Student: The surface this nanobody covers is a mix of helices, strands and loops on a predicted bacterial endonuclease of the GIY-YIG superfamily.

The target is: MYCRCFYVYMLTNKTNSVIYTGVTNNLVRRVFEHKRKWTKGFTEKYNVDKLVYYEVFDHIEMAIRREKQIKGYTRNKKEDLINAVNPVKEELYHNGHITKLPSQNKDTNPSLRGPSRGLSL

The starting binder is: QVQLQESGGGLVQAGGSLRLSCAASGTIISTNSMGWYRQAPGKQREWVAGIDILGDTLYADFVKGRFTISRDNAKNTVFLQMNSLKPEDTAVYYCNRLGVYFLPERAPWGKGTQVTVSS

Predicted starting complex, target first:
């Protein structure tokens, strides 16, 4: 069975002073749209387009509820999530690919580490 | 390689309780969001509950306060306490990582643990 994936994600601006939370079924396309400012609104107006955090789900109900839960977090709590896996808040979107969250690299054998395809899941 | 082993299922009367366990190896559950899912015969697997890396929990509507997800990071184990069980809770229960599905490195599903609730 092929995975139908859903993503809850957070974007920041360059200075990491603004956090946006969203949900999508296509993270690569959605981040590209944000970076190209094709979606007018908050993220376009405040240049919020750096992908710093994401979660992957195979059930839409969970993703929607999680996105609502995270949207209700304080800024500090959103930062706690980001800092647990990407403390330097590096961009995770590169040339149409999504890189692994830094802490999740521990789930694979380090001896198999190499340039992997961006994980657009 | 990530392996997930579910246990704690069984046959129970309606209104009863069970505690499921999910032992993980090849991954550290404290750095991952974890979830419980279930699949009844002839139905799609559905999400039951999740716990994030901060310890916050989330539940499907049908749980209605009857189940509690928790974890013991020292034992690398996730639990699902199920109370007030109903016949419609009958299913095979699985755990998995939430928010970390990397093809082909996604954690495989375990065999699950059968929960059967008789009226």
């Amino acid at each position: 069975m092929y995975c139908r994936c859903f993503y809850v994600y957070m974007l920041t601006n360059k200075t990491n002073s603004v956090i946006y939370t969203g949900v999508t079924n296509n993270l690569v396309r959605r981040v590209f749209e944000h970076k190209r400012k094709w979606t007018k609104g908050f993220t376009e107006k405040y240049n919020v387009d750096k992908l710093v955090y994401y979660e992957v789900f195979d059930h839409i109900e969970m993703a929607i509820r999680r996105e609502k839960q995270i949207k209700g977090y304080t800024r500090n709590k959103k930062e706690d999530l980001i800092n647990a896996v990407n403390p330097v808040k590096e961009e995770l979107y590169h040339n149409g690919h999504i890189t692994k969250l830094p802490s999740q690299n521990k789930d694979t054998n380090p001896s198999l580490r190499g340039p992997s395809r961006g994980l657009s899941l | 390689q990530v392996q997930l082993q579910e246990s704690g299922g069984g046959l129970v009367q309606a209104g009863g309780s069970l505690r499921l366990s999910c032992a993980a190896s090849g991954t550290i559950i404290s750095t991952n969001s974890m979830g419980w899912y279930r699949q009844a015969p002839g139905k799609q697997r559905e999400w039951v509950a999740g716990i994030d890396i901060l310890g916050d929990t989330l539940y499907a509507d049908f749980v209605k306060g009857r189940f509690t997800i928790s974890r013991d990071n020292a034992k690398n184990t996730v639990f699902l306490q199920m109370n007030s069980l109903k016949p419609e809770d009958t299913a095979v229960y699985y755990c998995n990582r939430l928010g970390v599905y990397f093809l082909p490195e996604r954690a495989p599903w375990g065999k699950g643990t059968q929960v059967t609730v008789s009226s």

How are its variants judged?

Tutor: Each is compared with the template, the best design so far. All structures and binding changes here are computed, not measured. Mutations are always in the binder, and numbering runs sequentially along each chain, not by an antibody scheme.

Student: What about L58N with G99V? In CDR2, L58 rests on target R65, R66 and Q69; in CDR3, G99 shares a backbone hydrogen bond with target V56.

Tutor: Computed binding goes down. N58 touches target R65 and hydrogen-bonds to Q69, while V99 meets target E55. Losing either the R66 packing or the backbone bond could be responsible.

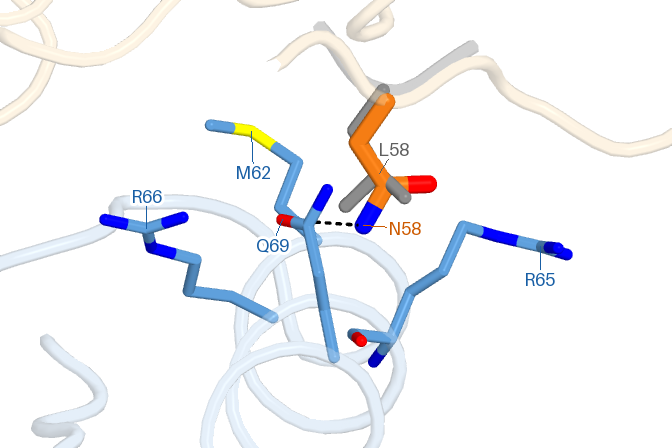
L58N beside target M62, R65, R66 and Q69, with the old side chain gray, the new orange and target residues blue. The close-ups each come from a single predicted structure, whose polar contacts are dashed; the text goes by what most predictions agree on, which may be fewer bonds.

Student: And D56S? This CDR2 aspartate hydrogen-bonds to target Y73 and salt-bridges K77.

Tutor: Computed binding holds about steady, so the template stays. The pose shifts and S56 hydrogen-bonds to both partners, suggesting the charge is dispensable.

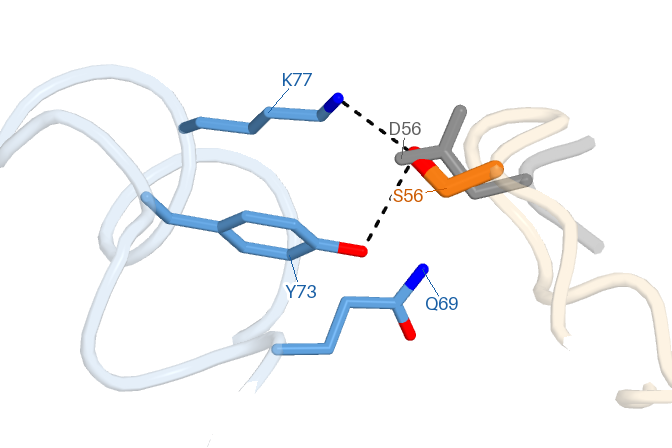
D56S beside target Q69, Y73 and K77.

Student: What does D52N do? Also in CDR2, D52 lies against target R66, salt-bridges it and hydrogen-bonds to Y73.

Tutor: It sends computed binding far down, leaving no reliable pose. Asparagine is similar in size but neutral, so the charge facing target R66 probably matters.

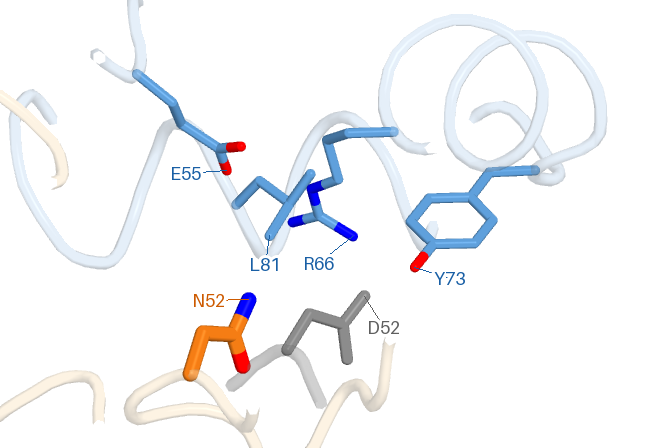
D52N amid target E55, R66, Y73 and L81.

Student: How about L58R with L103F? L58 contacts target R65, R66 and Q69; CDR3's L103 has no stable partner.

Tutor: Computed binding goes down sharply, and the binder cannot be placed with confidence. The target's arginines may repel R58, though its effect isn't isolated.

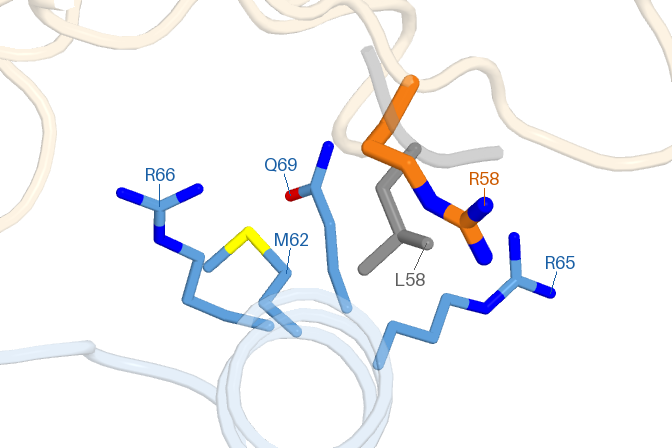
L58R near target M62, R65, R66 and Q69.

Student: Suppose those leucines change through L58W and L103E, alongside P104G, where proline has no lasting contact?

Tutor: Computed binding goes up, and all three enter the template. W58 spreads over target F57, M62, R65 and R66, hydrogen-bonding to M62's backbone. E103 salt-bridges target K100, while G104 stays free. The broad ring and the charge pair may both help.

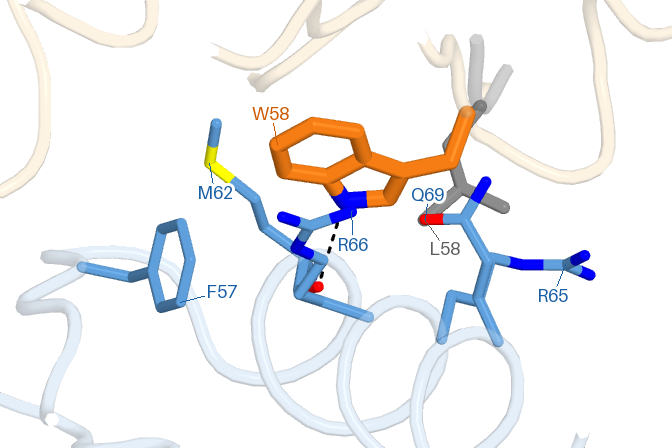
L58W with target F57, M62, R65, R66 and Q69.

Student: What of R106P in CDR3? The arginine now salt-bridges target D58.

Tutor: Computed binding is essentially unchanged, and R106 stays. Proline loses the bridge and the pose shifts, so that pairing seems optional.

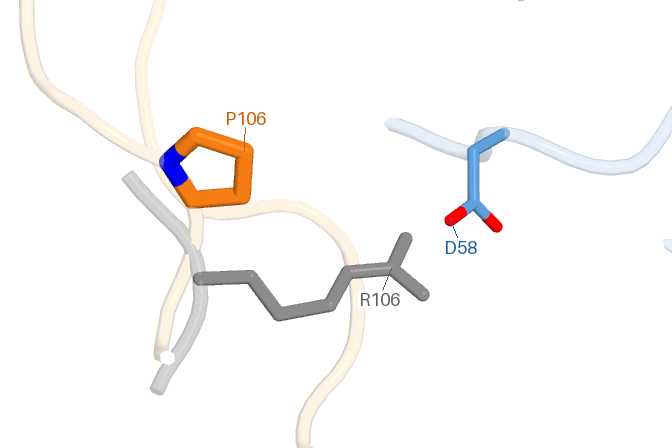
R106P near target D58.

Student: And D56S, W58N and F102G together? D56 engages target Y73 and K77, W58 covers the patch around target M62, and CDR3's F102 touches target H97, I98 and K100.

Tutor: Computed binding goes far down. S56 keeps both partners, but N58 and G102 only graze the target. Since D56S alone is neutral, the missing rings are the likelier cause.

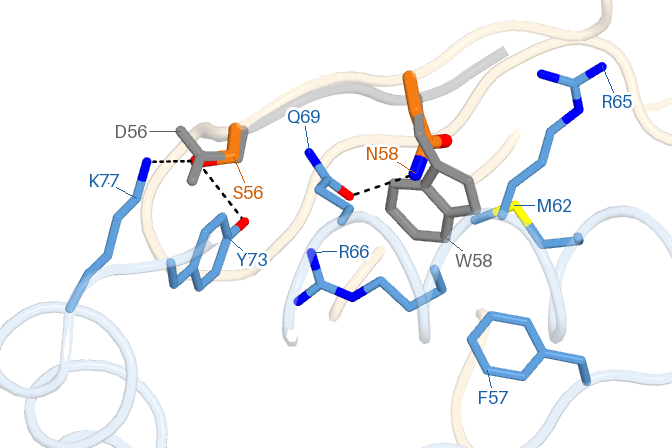
W58N and D56S with target F57, M62, R65, R66, Q69, Y73 and K77.

Student: What if those same rings become leucines, W58L and F102L?

Tutor: Down goes computed binding. L58 contacts target R65, R66 and Q69, and L102 meets target Y54 and K100. The pose shifts and binder Y101 loses packing. Leucine may be too small at one or both sites.

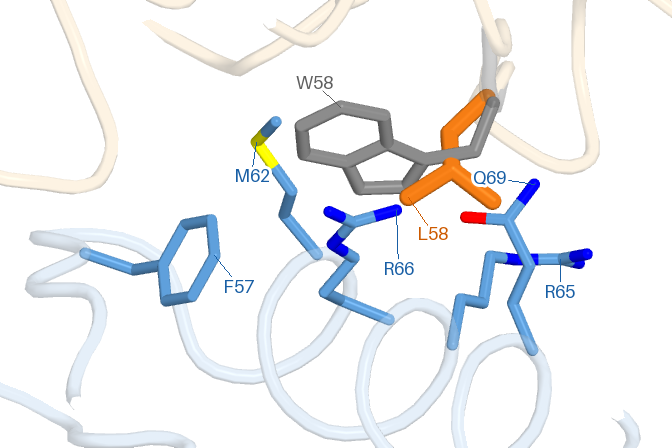
W58L facing target F57, M62, R65, R66 and Q69.

Student: How do W58N and F102G fare with I28T? Besides the rings' contacts, CDR1's I28 brushes target D107.

Tutor: Computed binding goes down steeply. N58 hydrogen-bonds to target Q69, while T28 and G102 hold nothing. A polar bond apparently cannot replace the aromatic packing.

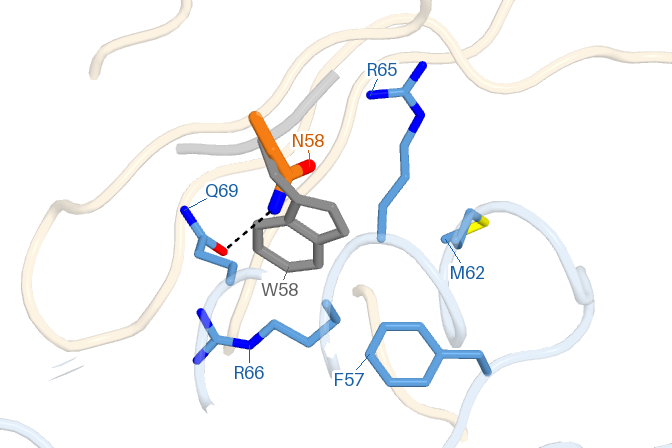
W58N beside target F57, M62, R65, R66 and Q69.

Student: What about I53M with R97N? CDR2's I53 sits on target L81 and A84; CDR3's R97 salt-bridges target D107.

Tutor: This pair takes computed binding down. In a shifted pose, M53 reaches target Y53, A84 and V85, and N97 has no partner. The lost bridge or the altered packing could explain it.

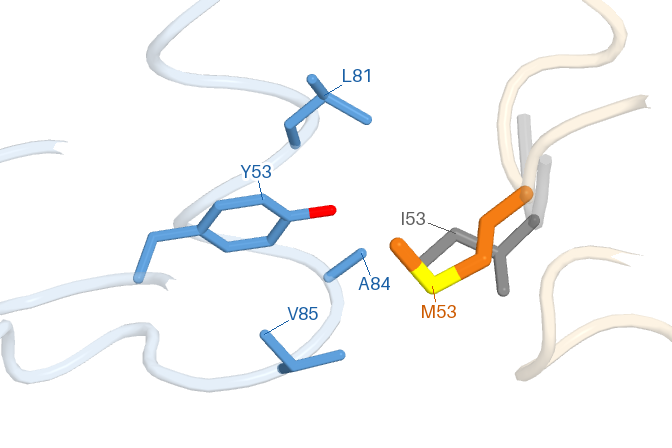
I53M among target Y53, L81, A84 and V85.

Student: And N32Y in CDR1, where asparagine skims target Q104 and D107?

Tutor: Computed binding goes up, so Y32 joins the template. It leans on target Q104, plausibly burying more surface. Binder Y37 also gains target M62, although binder R106 loses its bridge.

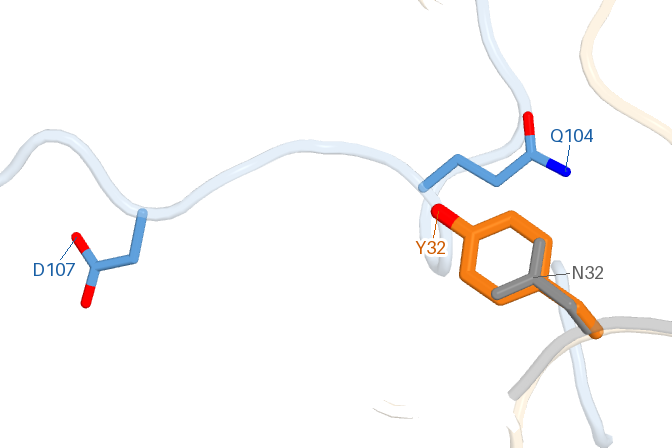
N32Y near target Q104 and D107.

Student: What follows from I28L with G99L? I28 now lacks a regular contact, and G99's backbone hydrogen-bonds to target Q104.

Tutor: Computed binding goes up, and both are kept. L99 nestles against target C3, V56 and D58, while L28 stays unengaged. The pose shifts: binder F102 gains a backbone bond to target Y7, and binder Y101 replaces Y32 against target Q104. L99's packing is a plausible cause, but isn't tested alone.

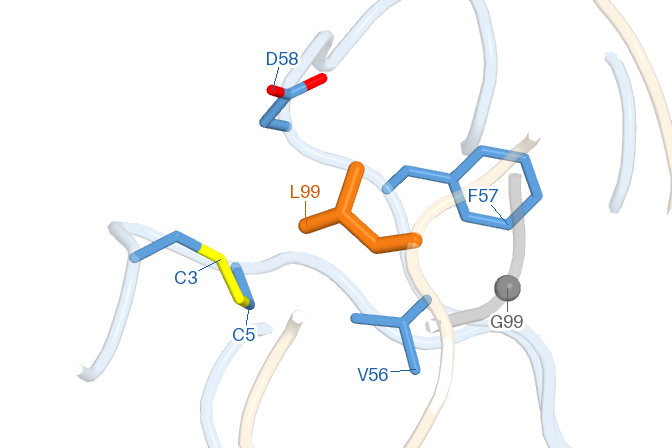
G99L with target C3, C5, V56, F57 and D58, the old binder laid onto the new pose.

Student: How about G50R with D52G? CDR2's G50 lightly touches target M62, and D52 pairs with target R66.

Tutor: Computed binding goes far down, and no trustworthy pose emerges. Removing the acid probably hurts, and arginine may add crowding.

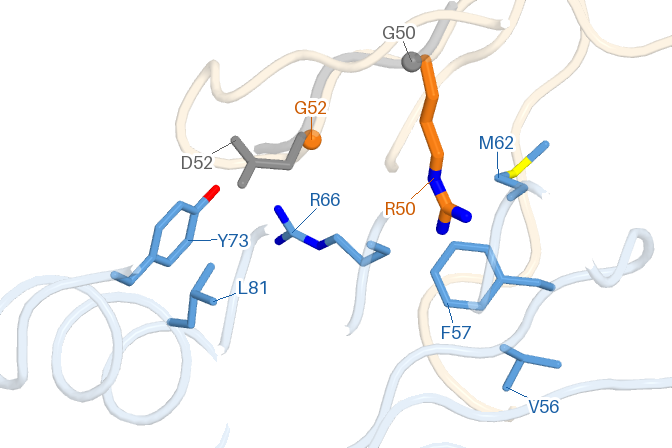
G50R and D52G with target V56, F57, M62, R66, Y73 and L81.

Student: And L98V with L99W? In CDR3, L98 lies on target F57 and M62, and L99 on target C3, V56 and D58.

Tutor: Computed binding moves down. V98 retains its partners, but W99 keeps only target V56, and binder F102 loses contacts as the pose shifts. Tryptophan may be too bulky here.

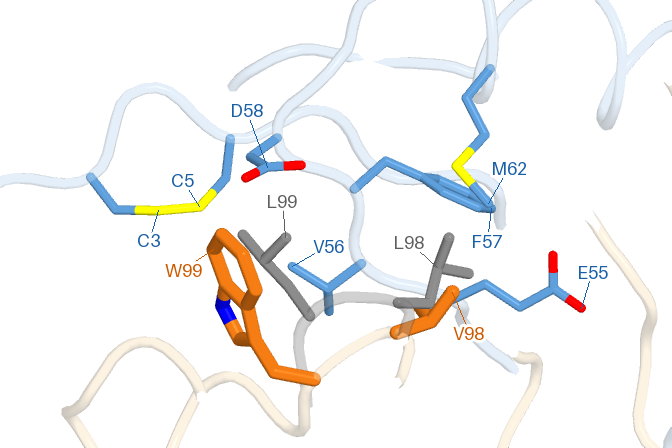
L99W and L98V with target C3, C5, E55, V56, F57, D58 and M62.

Student: What about L98F and L99I at those sites, plus F102W? F102 now touches target Y7, L27, V28, Y54 and I98.

Tutor: That brings computed binding down. F98 keeps its partners, I99 loses target C3, and W102 sits on target Y54, T99 and K100. All remain hydrophobic, so shape probably matters.

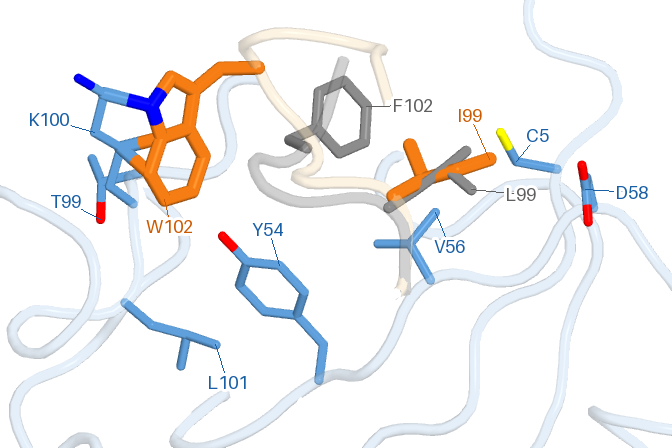
F102W and L99I with target C5, Y54, V56, D58, T99, K100 and L101, the old binder laid onto the new pose.

Student: And G50T with D52N, where G50 grazes target M62 and D52 salt-bridges target R66?

Tutor: Computed binding goes down a long way. T50 still grazes target M62, and N52 just brushes target R66 and L81. Binder D56 switches from target K77 to R66, apparently without making up for the missing charge.

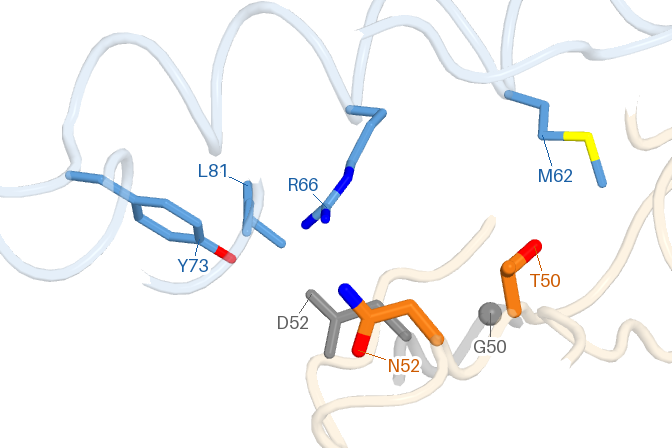
D52N and G50T near target M62, R66, Y73 and L81.

Student: What of D52F, I53T and G104H? D52 pairs with target R66, I53 touches target A84, and G104 skims target C3, C5 and V56.

Tutor: Computed binding goes down heavily. F52 meets target E55, F57 and R66, T53 makes only faint contact, and H104 finds target L112. Binder Y37 and R45 lose target H59 as the pose shifts. New packing seemingly cannot replace the salt bridge, though all three mutations may contribute.

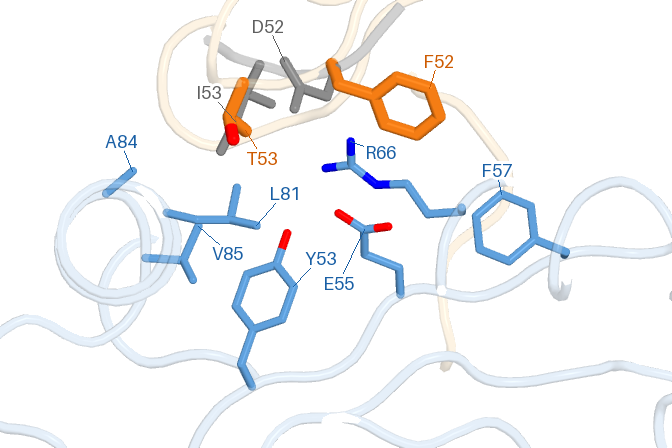
D52F and I53T with target Y53, E55, F57, R66, L81, A84 and V85.

Student: Which design comes out best?

Tutor: The template carrying I28L, N32Y, L58W, G99L, L103E and P104G. Its computed binding is far above the start's, and its interface is confidently predicted.

Its sequence is: QVQLQESGGGLVQAGGSLRLSCAASGTLISTYSMGWYRQAPGKQREWVAGIDILGDTWYADFVKGRFTISRDNAKNTVFLQMNSLKPEDTAVYYCNRLLVYFEGERAPWGKGTQVTVSS

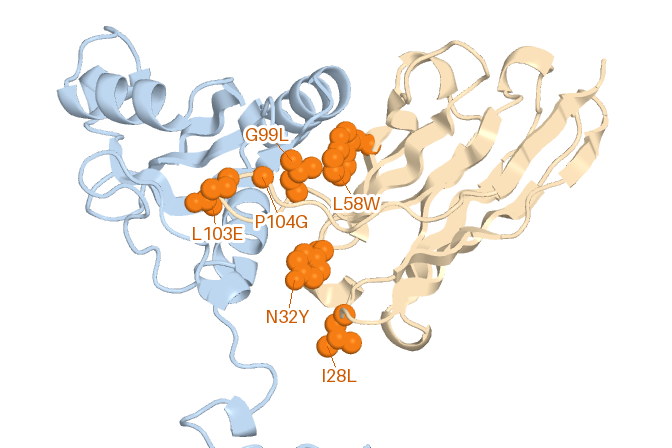
The whole final complex, with the target pale blue, the binder pale orange and side chains that differ from the start as orange spheres.

Student: So what does this target want from a binder?

Tutor: In CDR2, the predictions favor aspartate at 52 against target R66, and tryptophan at 58 across target F57, M62, R65 and R66. In CDR3, they favor leucines at 98 and 99 over the target's V56 to M62 stretch, and phenylalanine at 102 near target Y7 and Y54. Apart from D52, that evidence comes from combined mutations. Tyrosine at binder position 32 helps on its own, and framework Y37, R45 and W47 hold the area around target H59. The binder's charges at 56 and 106 look negotiable.

The predictions argue against removing the acid at 52, putting asparagine or arginine at 58, shrinking the rings at 58 and 102 together, or treating CDR3's hydrophobic side chains as interchangeable.